# Designing a nanobody against Dmd

The target is Dmd, with this sequence: MKTKKEIKEQRKELKDSATSVSLVKKGDKRIASPSRICSLCGQQLSGMNYTKGKALSKVNHFHLQYSKYIYFDICADINNCYKNLRKRGEMD

The starting nanobody binder, numbered sequentially along its chain: QLQLVESGGGLVQAGGSMRLSCAASGTISDDLMGWHRQAPGKQRELVAKILGDEPGYDDSVKGRFTISRDNTKNTVYLQMNSLKVEDTAVYYCAAIEFLRFPSTYWGQGTQVTVSS

Computed backbone of the complex, before any changes:
């Protein structure tokens, strides 16, 4: 069972340790993957834009790059993480 | 659960050098390893990180500090040269395991004090 403080600290560590941090807004079509998931709460962050044949951002998120092939994504709004974790019984 | 233990801190004169060590209780070869520091009244900040053989540094220490790892000893090092009074802080070793849901681990910290 995680606390808000623990989630805040983990978000800060993930962002601070990233080589680059990008804010990706909902609706952005310039993303590489239709299968992005928030690494903290499991929120689906992207999907396929079949009209354009490219991935589409569905939720505002940070894209955290650590190397050419290693990244995490997290919800931009931490309250979304809190809500989702509570629904799953993983947070008080 | 991975455990991290820092050592090597102490008192050093400005302009001097010091090497910190971080011993891990298990394999760290696939983890992002980092050194963070926290001065009194300030937020903890990343100083250096290493993933594989690729290091990264905060601008305030670039050219002065070197992070390295020895995966056979499960140990990460921070070589600190040309130390300044502003480098005075508690230094923490940290690890991020790259899982679908990442795990983060912290050591207890080691004090570095740089005197003028």
């Amino acid at each position: 069972m995680k606390t808000k403080k623990e989630i805040k600290e983990q978000r800060k560590e993930l962002k601070d340790s990233a080589t680059s941090v990008s804010l990706v807004k909902k609706g952005d079509k310039r993303i590489a993957s239709p299968s992005r998931i928030c690494s903290l709460c499991g929120q689906q962050l992207s999907g396929m834009n079949y009209t354009k044949g490219k991935a589409l951002s569905k939720v505002n998120h940070f894209h955290l790059q650590y190397s050419k092939y290693i990244y995490f994504d997290i919800c931009a709004d931490i309250n979304n993480c809190y809500k989702n974790l509570r629904k799953r019984g993983e947070m008080d | 659960q991975l455990q991290l233990v820092e050592s090597g801190g102490g008192l050093v004169q400005a302009g001097g050098s010091m090497r910190l060590s971080c011993a891990a209780s298990g394999t760290i070869s696939d983890d992002l390893m980092g050194w963070h520091r926290q001065a009194p009244g300030k937020q903890r900040e990343l100083v250096a990180k290493i993933l594989g053989d690729e290091p990264g540094y905060d601008d305030s220490v670039k050219g002065r500090f070197t992070i390295s790892r020895d995966n056979t000893k499960n140990t990460v090092y921070l070589q600190m040269n040309s130390l300044k009074v502003e480098d005075t802080a508690v230094y923490y070793c940290a690890a991020i395991e790259f899982l679908r849901f990442p795990s983060t681990y912290w050591g207890q910290g080691t004090q570095v004090t740089v005197s003028s």

All structures and outcomes here are computed predictions, not measurements.

## CDR3 and the target helix

Q: In the first trial, does predicted binding survive E97Q, F98L and P102V, all in the binder's CDR3 loop?

A: No, it weakens, and the starting design remains the running best. Originally, binder Phe98 lies against target Tyr66, Ile70 and Phe72, while binder Glu97 only grazes target Phe72. Binder Pro102 touches target Leu14, Ser39 and Phe72, and its backbone hydrogen-bonds to target Gln10. The variant cannot be placed reliably on Dmd, so its contacts are unknown, and no single swap can be blamed.

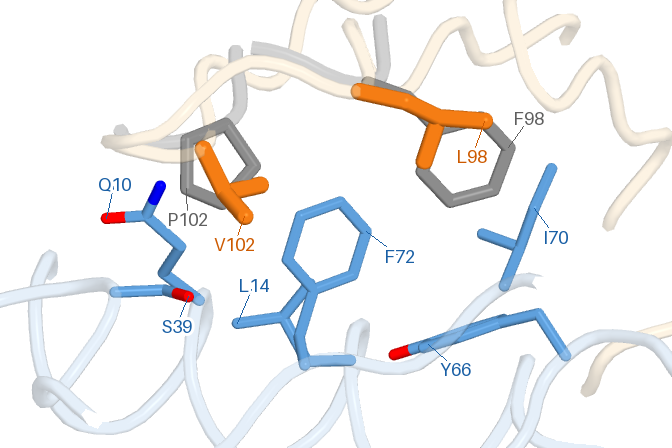
P102V and F98L near target Gln10, Leu14, Ser39, Tyr66, Ile70 and Phe72, with old side chains gray, new ones orange and target residues blue. Here and below, any dashes link polar atoms that lie close in one sampled model; some don't hold up in repeat predictions, and the text doesn't count them.

Q: Which bin does the CDR3 swap T104F fall into: stronger predicted binder, weaker, or no change?

A: Stronger predicted binder, and T104F is carried forward. Binder Thr104 only brushes target Gln10 and Glu13, whereas phenylalanine rests against both and reaches target Leu14 and Leu40. The ring probably helps by covering a nonpolar patch that threonine is too short to reach. Elsewhere, binder Leu46 gains contact with target Ser17, and binder Pro102 loses its hydrogen bond to target Gln10.

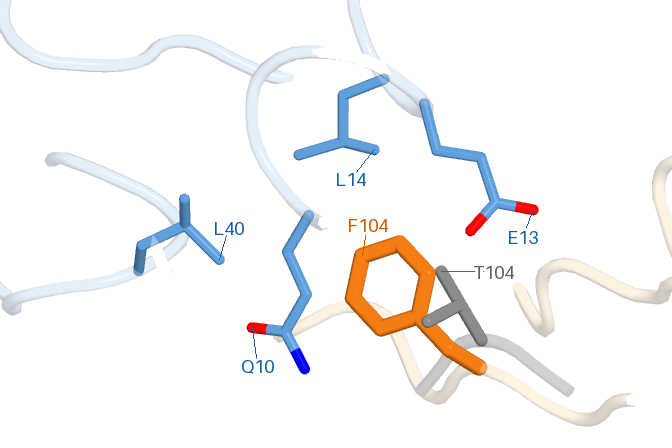
T104F beside target Gln10, Glu13, Leu14 and Leu40.

Q: Is the effect of I96Q, also in CDR3, on predicted affinity positive, negative, or null?

A: Strongly negative, so the running best stands. Binder Ile96 sits against Glu13 and Leu14 of the target helix. With glutamine, no dependable bound arrangement emerges. A polar amide may be a poor substitute for a branched hydrocarbon next to the target's leucine.

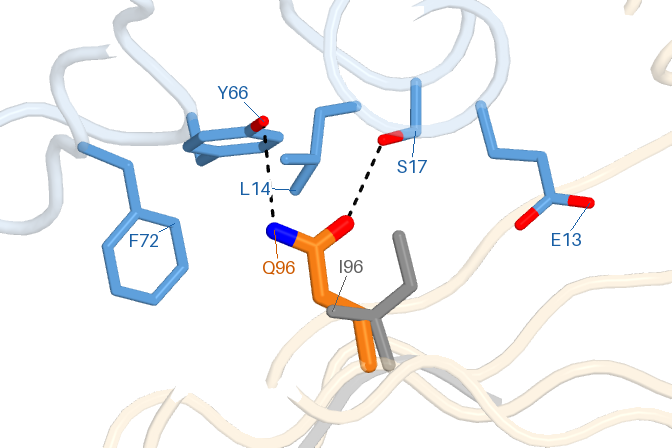
I96Q with target Glu13, Leu14, Ser17, Tyr66 and Phe72.

Q: Does modelled binding survive K49N in CDR2 together with F98M and F104V?

A: No, it weakens greatly, and the set is dropped. Binder Lys49 hydrogen-bonds to the backbone of target Ser17 and Ala18, while asparagine bonds to the backbone of target Tyr66 instead. Binder Met98 keeps target Ile70 and Phe72 but loses Tyr66, and binder Val104 keeps target Glu13 and Leu14 but loses Gln10 and Leu40. The whole nanobody also shifts on the target, rearranging other contacts, so the damage cannot be assigned to one swap.

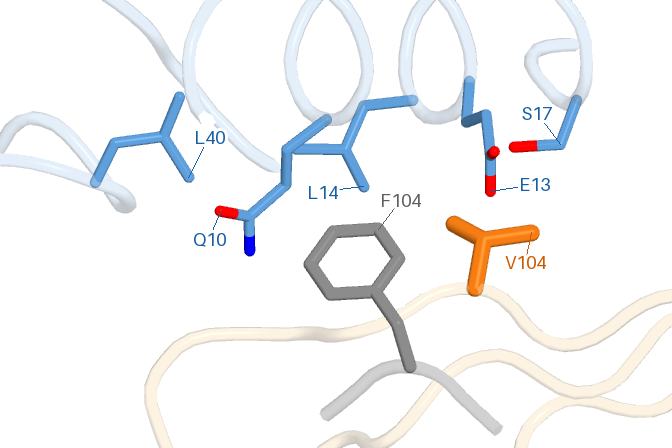
F104V with target Gln10, Glu13, Leu14, Ser17 and Leu40.

## Around target Phe72 and the Ser39 loop

Q: Does F98W sort as a stronger binder, a weaker binder, or no change in the predictions?

A: A weaker predicted binder, and it is not kept. Binder Phe98 spans Tyr66, Ile70 and Phe72 on the target's strands, but tryptophan touches only Phe72. The larger ring system seems too bulky to settle against this surface.

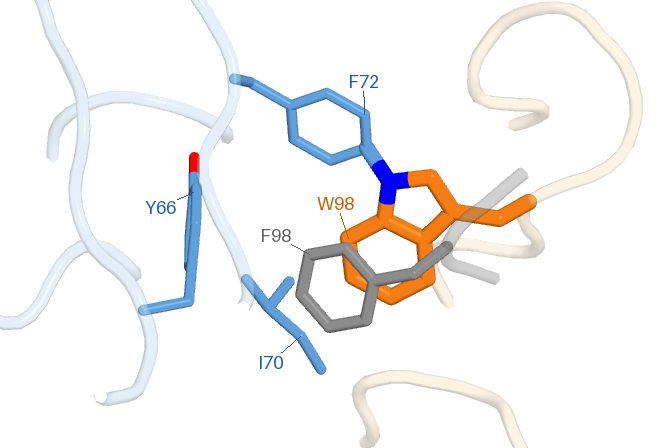
F98W facing target Tyr66, Ile70 and Phe72.

Q: Is the joint effect of D31M in CDR1 and E97L and L99T in CDR3 on computed affinity positive, negative, or null?

A: Positive, and all three join the running best. Binder positions 31 and 97 have no lasting contact with Dmd before or after, and position 99 only skims target Phe72 either way. Binder Phe101 gains target Gly42, while binder Leu46 loses target Ser17 and binder Lys49 loses its bond to the backbone of target Ala18. These contacts do not explain the gain. Removing two negative charges or altering loop shape might contribute, but no swap is tested alone.

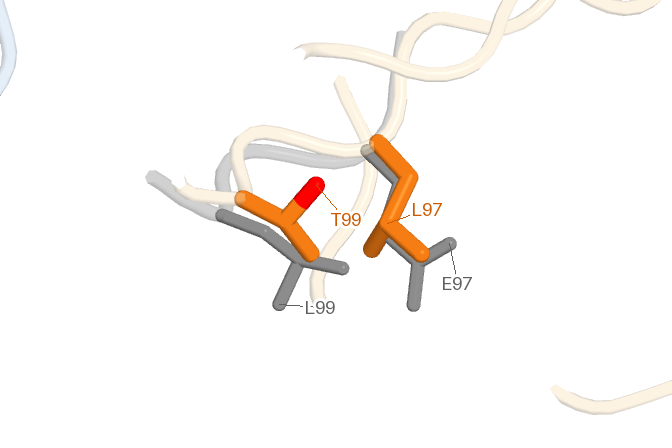
L99T and E97L, with no target residue near enough to be drawn.

Q: Does predicted binding come through the CDR3 swap F101L intact?

A: No, it weakens, so binder Phe101 stays. Its ring lies against Ser39 and Gly42 in a target loop, whereas leucine keeps only Ser39. Glycine leaves the backbone exposed, and a broad, flat ring probably covers such a surface better than a shorter, branched chain.

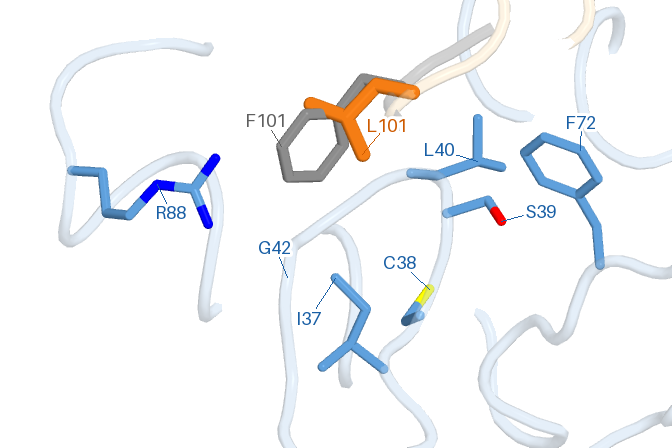
F101L beside target Ile37, Cys38, Ser39, Leu40 and Gly42.

Q: Where does P102V alone belong: stronger predicted binder, weaker, or no change?

A: Much weaker, and the running best is unchanged. Binder Pro102 nestles among target Leu14, Ser39 and Phe72. Valine keeps Leu14, loses Phe72 and meets Ser39 through a hydrogen bond between backbones. Other bonds appear, including one from binder His36 to target Glu13, without making up the loss. Proline restricts its own backbone, so it may hold CDR3 in a shape suited to Dmd.

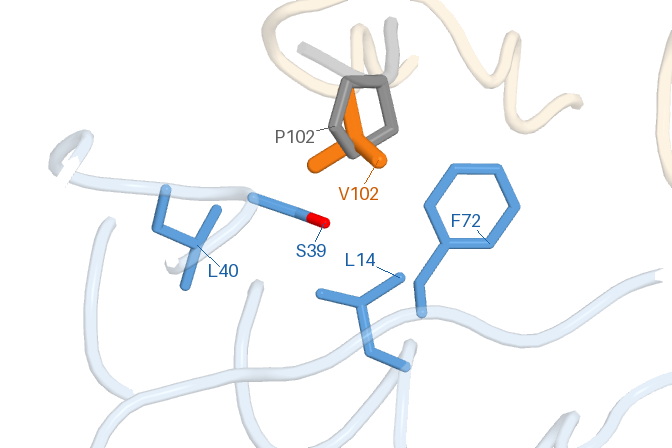
P102V among target Leu14, Ser39, Leu40 and Phe72.

Q: Do F101D, P102Y and F104H together have a positive, negative, or null effect on expected affinity?

A: A strongly negative one, and none is kept. In the running best, binder Phe101, Pro102 and Phe104 cover a surface running from the target helix to its Ser39 loop. The variant has no trustworthy placement to compare with that. It adds a charge, removes proline's constraint and makes one ring more polar, and any of these could contribute.

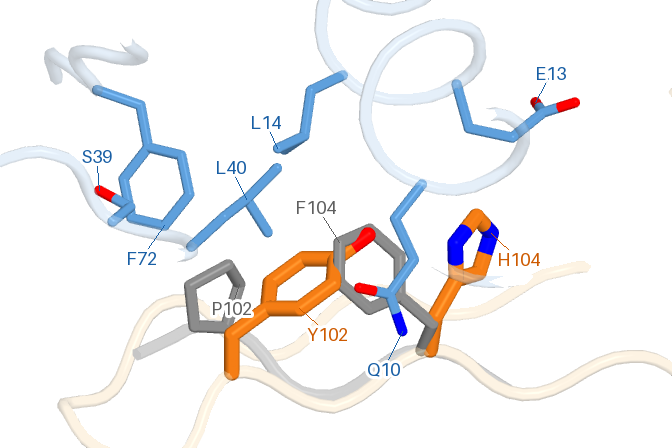
P102Y and F104H with target Gln10, Glu13, Leu14, Ser39, Leu40 and Phe72.

## From the target helix to the strands

Q: Does computed binding survive I96V intact?

A: No, it weakens, and isoleucine stays. Binder Ile96 touches target Glu13 and Leu14, while valine, one carbon smaller, reaches only Glu13. Binder Leu32 also loses target Ser17, although binder His36 gains a hydrogen bond to target Glu13. This position appears to need sufficient reach as well as nonpolar character.

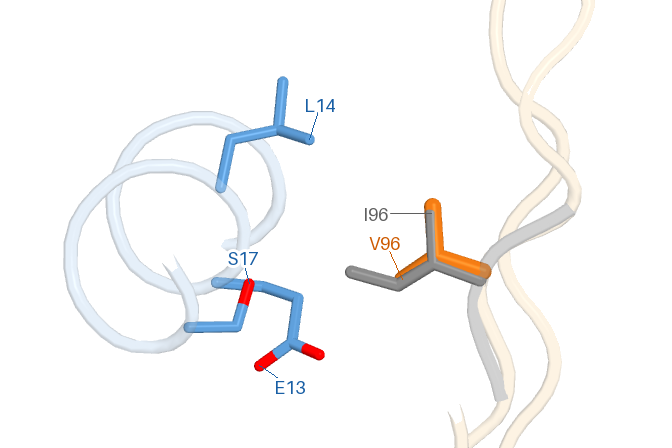
I96V next to target Glu13, Leu14 and Ser17.

Q: Which bin takes F98M on its own: stronger modelled binder, weaker, or no change?

A: Stronger modelled binder, and it becomes the running best. Methionine gives up phenylalanine's contact with target Ile70 but retains Tyr66 and Phe72. Nearby, the backbone of binder Arg100 gains a hydrogen bond to target Ser39, and binder Phe101 reaches target Ile37. Binder Leu46 also regains target Ser17. A flexible nonpolar chain may let CDR3 settle more closely against the target loop. The same swap fared badly alongside K49N and F104V, which shows how a combination can hide a useful change.

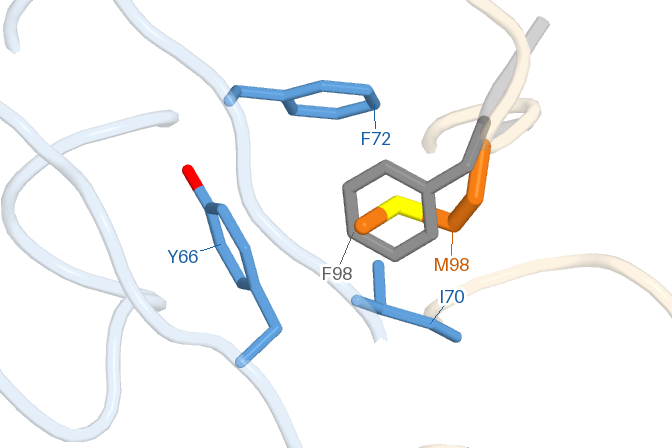
F98M facing target Tyr66, Ile70 and Phe72.

Q: With binder Met98 in place, is the effect of P102V on predicted affinity positive, negative, or null?

A: Strongly negative, so proline remains. This time valine retains proline's contacts with target Leu14, Ser39 and Phe72 and adds a backbone hydrogen bond with Ser39. Binder Arg100 loses its own bond to that serine, and binder Leu32 loses target Ser17. The contacts at position 102 do not account for the drop, which fits the idea that proline matters for loop shape.

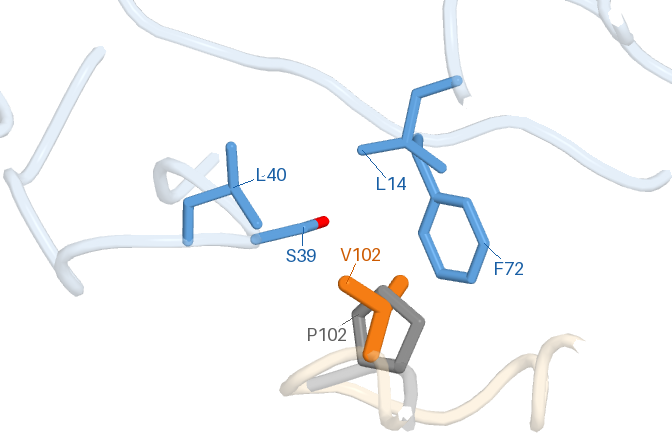
P102V with target Leu14, Ser39, Leu40 and Phe72.

## Along the target helix, Gln10 to Ser17

Q: Does predicted binding hold up under F104Q?

A: No, it falls sharply, and the swap is discarded. Glutamine still lies against target Gln10 and Glu13 and adds a hydrogen bond to the Gln10 backbone. However, it loses target Leu14 and Leu40, which binder Phe104 covers, and binder Leu46 slips off target Ser17. The polar bond apparently cannot repay the loss of nonpolar contact with those leucines.

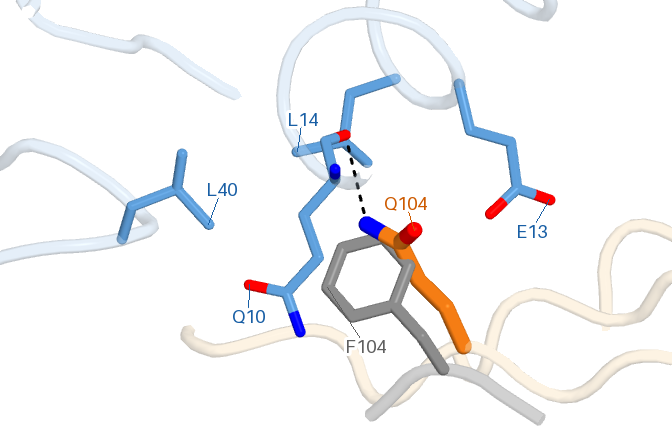
F104Q beside target Gln10, Glu13, Leu14 and Leu40.

Q: Is L32V, in CDR1, predicted to give a stronger binder, a weaker binder, or no change?

A: A much weaker predicted binder, so leucine is retained. Binder Leu32 bridges Ser17 on the target helix and Tyr66 on a target strand, while valine hardly reaches either. Binder Leu46 also loses target Ser17, and binder Lys49 loses its hydrogen bond to target Thr19. The shorter side chain probably leaves a gap that loosens neighbouring contacts.

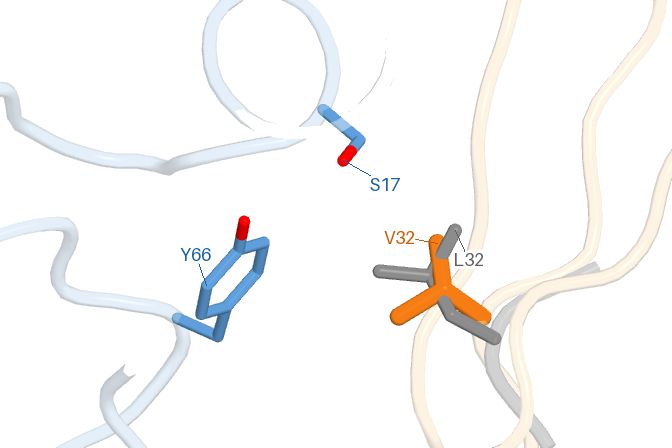
L32V with target Ser17 and Tyr66.

## Across the CDR3 face

Q: Is the combined effect of M98F, P102V and S103K on modelled affinity positive, negative, or null?

A: Strongly negative, and the running best stands. Binder Phe98 regains target Ile70, and binder Val102 adds target Leu40 and a backbone bond with Ser39. Binder position 103 makes no stable contact as serine or lysine. Meanwhile, binder Arg100 loses its bond to target Ser39, and binder Phe101 trades target Ile37 and Ser39 for Arg88. Earlier trials make both M98F and P102V plausible causes, while the role of S103K is unknown.

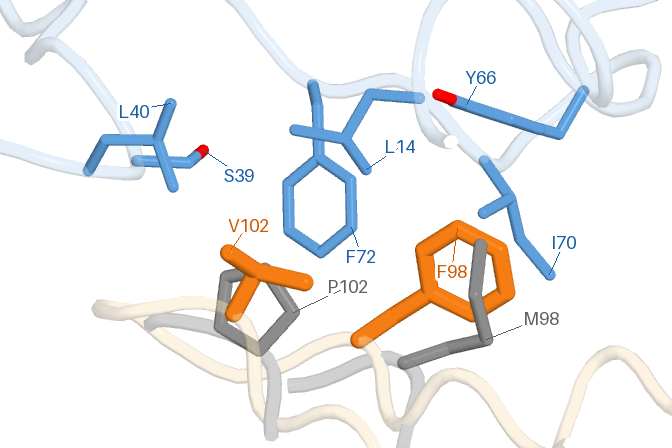
P102V and M98F with target Leu14, Ser39, Leu40, Tyr66, Ile70 and Phe72.

Q: Does expected binding survive F104T, a return to the starting residue?

A: No, it weakens, and binder Phe104 stays. Threonine keeps target Glu13 but gives up Gln10, Leu14 and Leu40. Binder Pro102 recovers its backbone hydrogen bond to target Gln10, while binder Leu46 loses target Ser17. This mirrors T104F and suggests that the ring still earns its place after the intervening swaps.

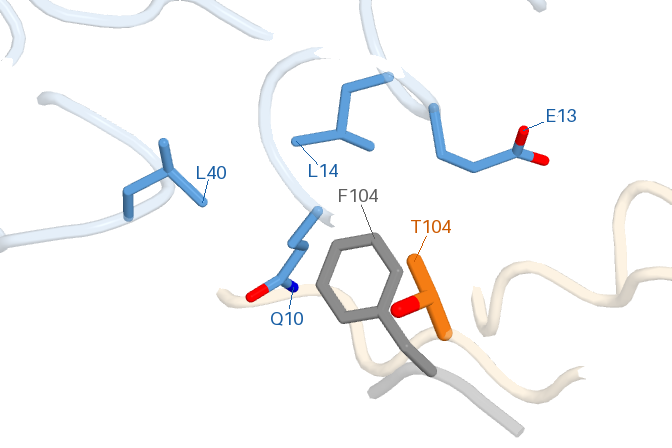
F104T beside target Gln10, Glu13, Leu14 and Leu40.

Q: Which bin fits F101L, P102V and F104S together: stronger predicted binder, weaker, or no change?

A: Much weaker, and none is carried forward. Binder Leu101 holds target Ser39 but loses Ile37 and Gly42. Binder Val102 keeps proline's partners and adds the backbone bond with target Ser39. Binder Ser104 hydrogen-bonds to target Gln10 and Glu13 but no longer touches Leu14 or Leu40. Lost nonpolar contact and a looser loop are likely causes, though this trial cannot separate them.

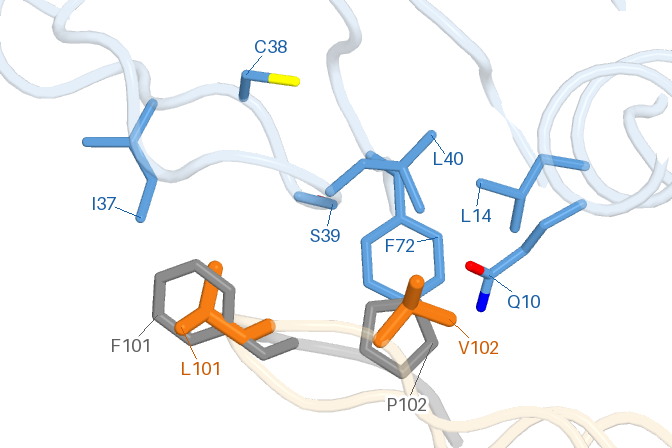
P102V and F101L near target Leu14, Ile37, Ser39, Leu40 and Phe72.

Q: Is the effect of I96K on computed affinity positive, negative, or null?

A: Strongly negative, so binder Ile96 remains. Where isoleucine simply rests against target Glu13 and Leu14, lysine forms a salt bridge with Glu13, still touches Leu14 and hydrogen-bonds to target Ser17. Binder Leu32 loses its contact with that serine. The new contacts look favorable and do not explain the result. Partly burying a charge may cost more than they return.

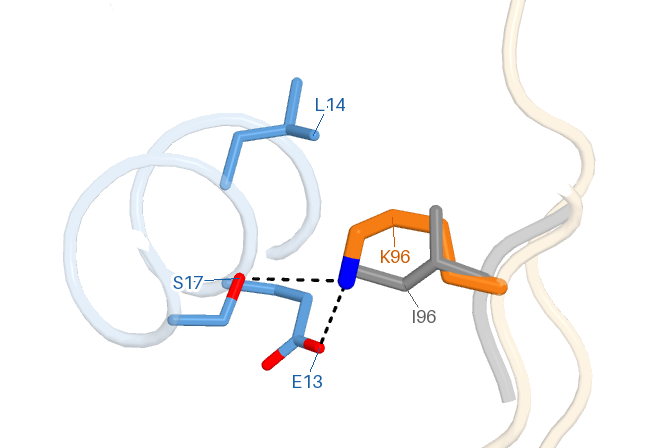
I96K next to target Glu13, Leu14 and Ser17.

## The whole interface

The overall best design carries D31M, E97L, F98M, L99T and T104F. It is predicted to bind far better than the starting nanobody, and its interface is modelled with confidence.

Its sequence: QLQLVESGGGLVQAGGSMRLSCAASGTISDMLMGWHRQAPGKQRELVAKILGDEPGYDDSVKGRFTISRDNTKNTVYLQMNSLKVEDTAVYYCAAILMTRFPSFYWGQGTQVTVSS

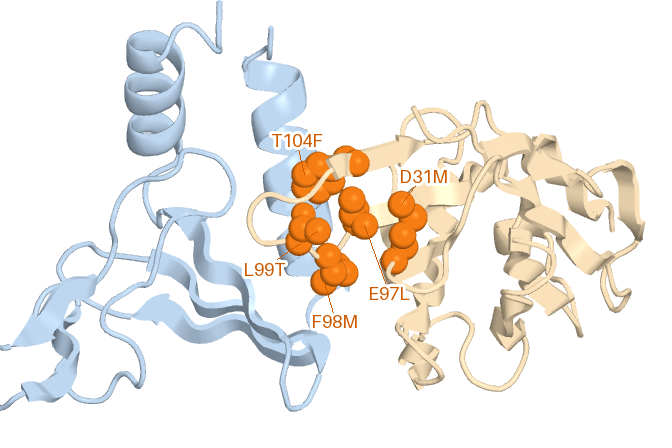
The whole final complex, with Dmd pale blue, the binder pale orange and side chains that differ from the start as orange spheres.

The predictions favor a binder whose CDR3 presents a well-fitted, largely nonpolar face. Against the target helix around Leu14, they favor isoleucine at binder position 96 and phenylalanine at 104. Against target Tyr66 and Phe72, flexible methionine at 98 does better than phenylalanine, which does better than tryptophan. At the target's Ser39 loop, they favor a flat ring at binder position 101 and proline at 102.

Outside CDR3, binder position 32 appears to need leucine's reach to span target Ser17 and Tyr66. Binder Lys49 supplies hydrogen bonds to target Ser17 and Thr19, though it is never changed alone. D31M, E97L and L99T are supported only as a group.

The predictions argue against shortening the nonpolar side chains at binder positions 32, 96, 101 and 104, placing polar residues at 96 or 104, and replacing binder Pro102. In these trials, a new hydrogen bond or salt bridge does not make up for such changes.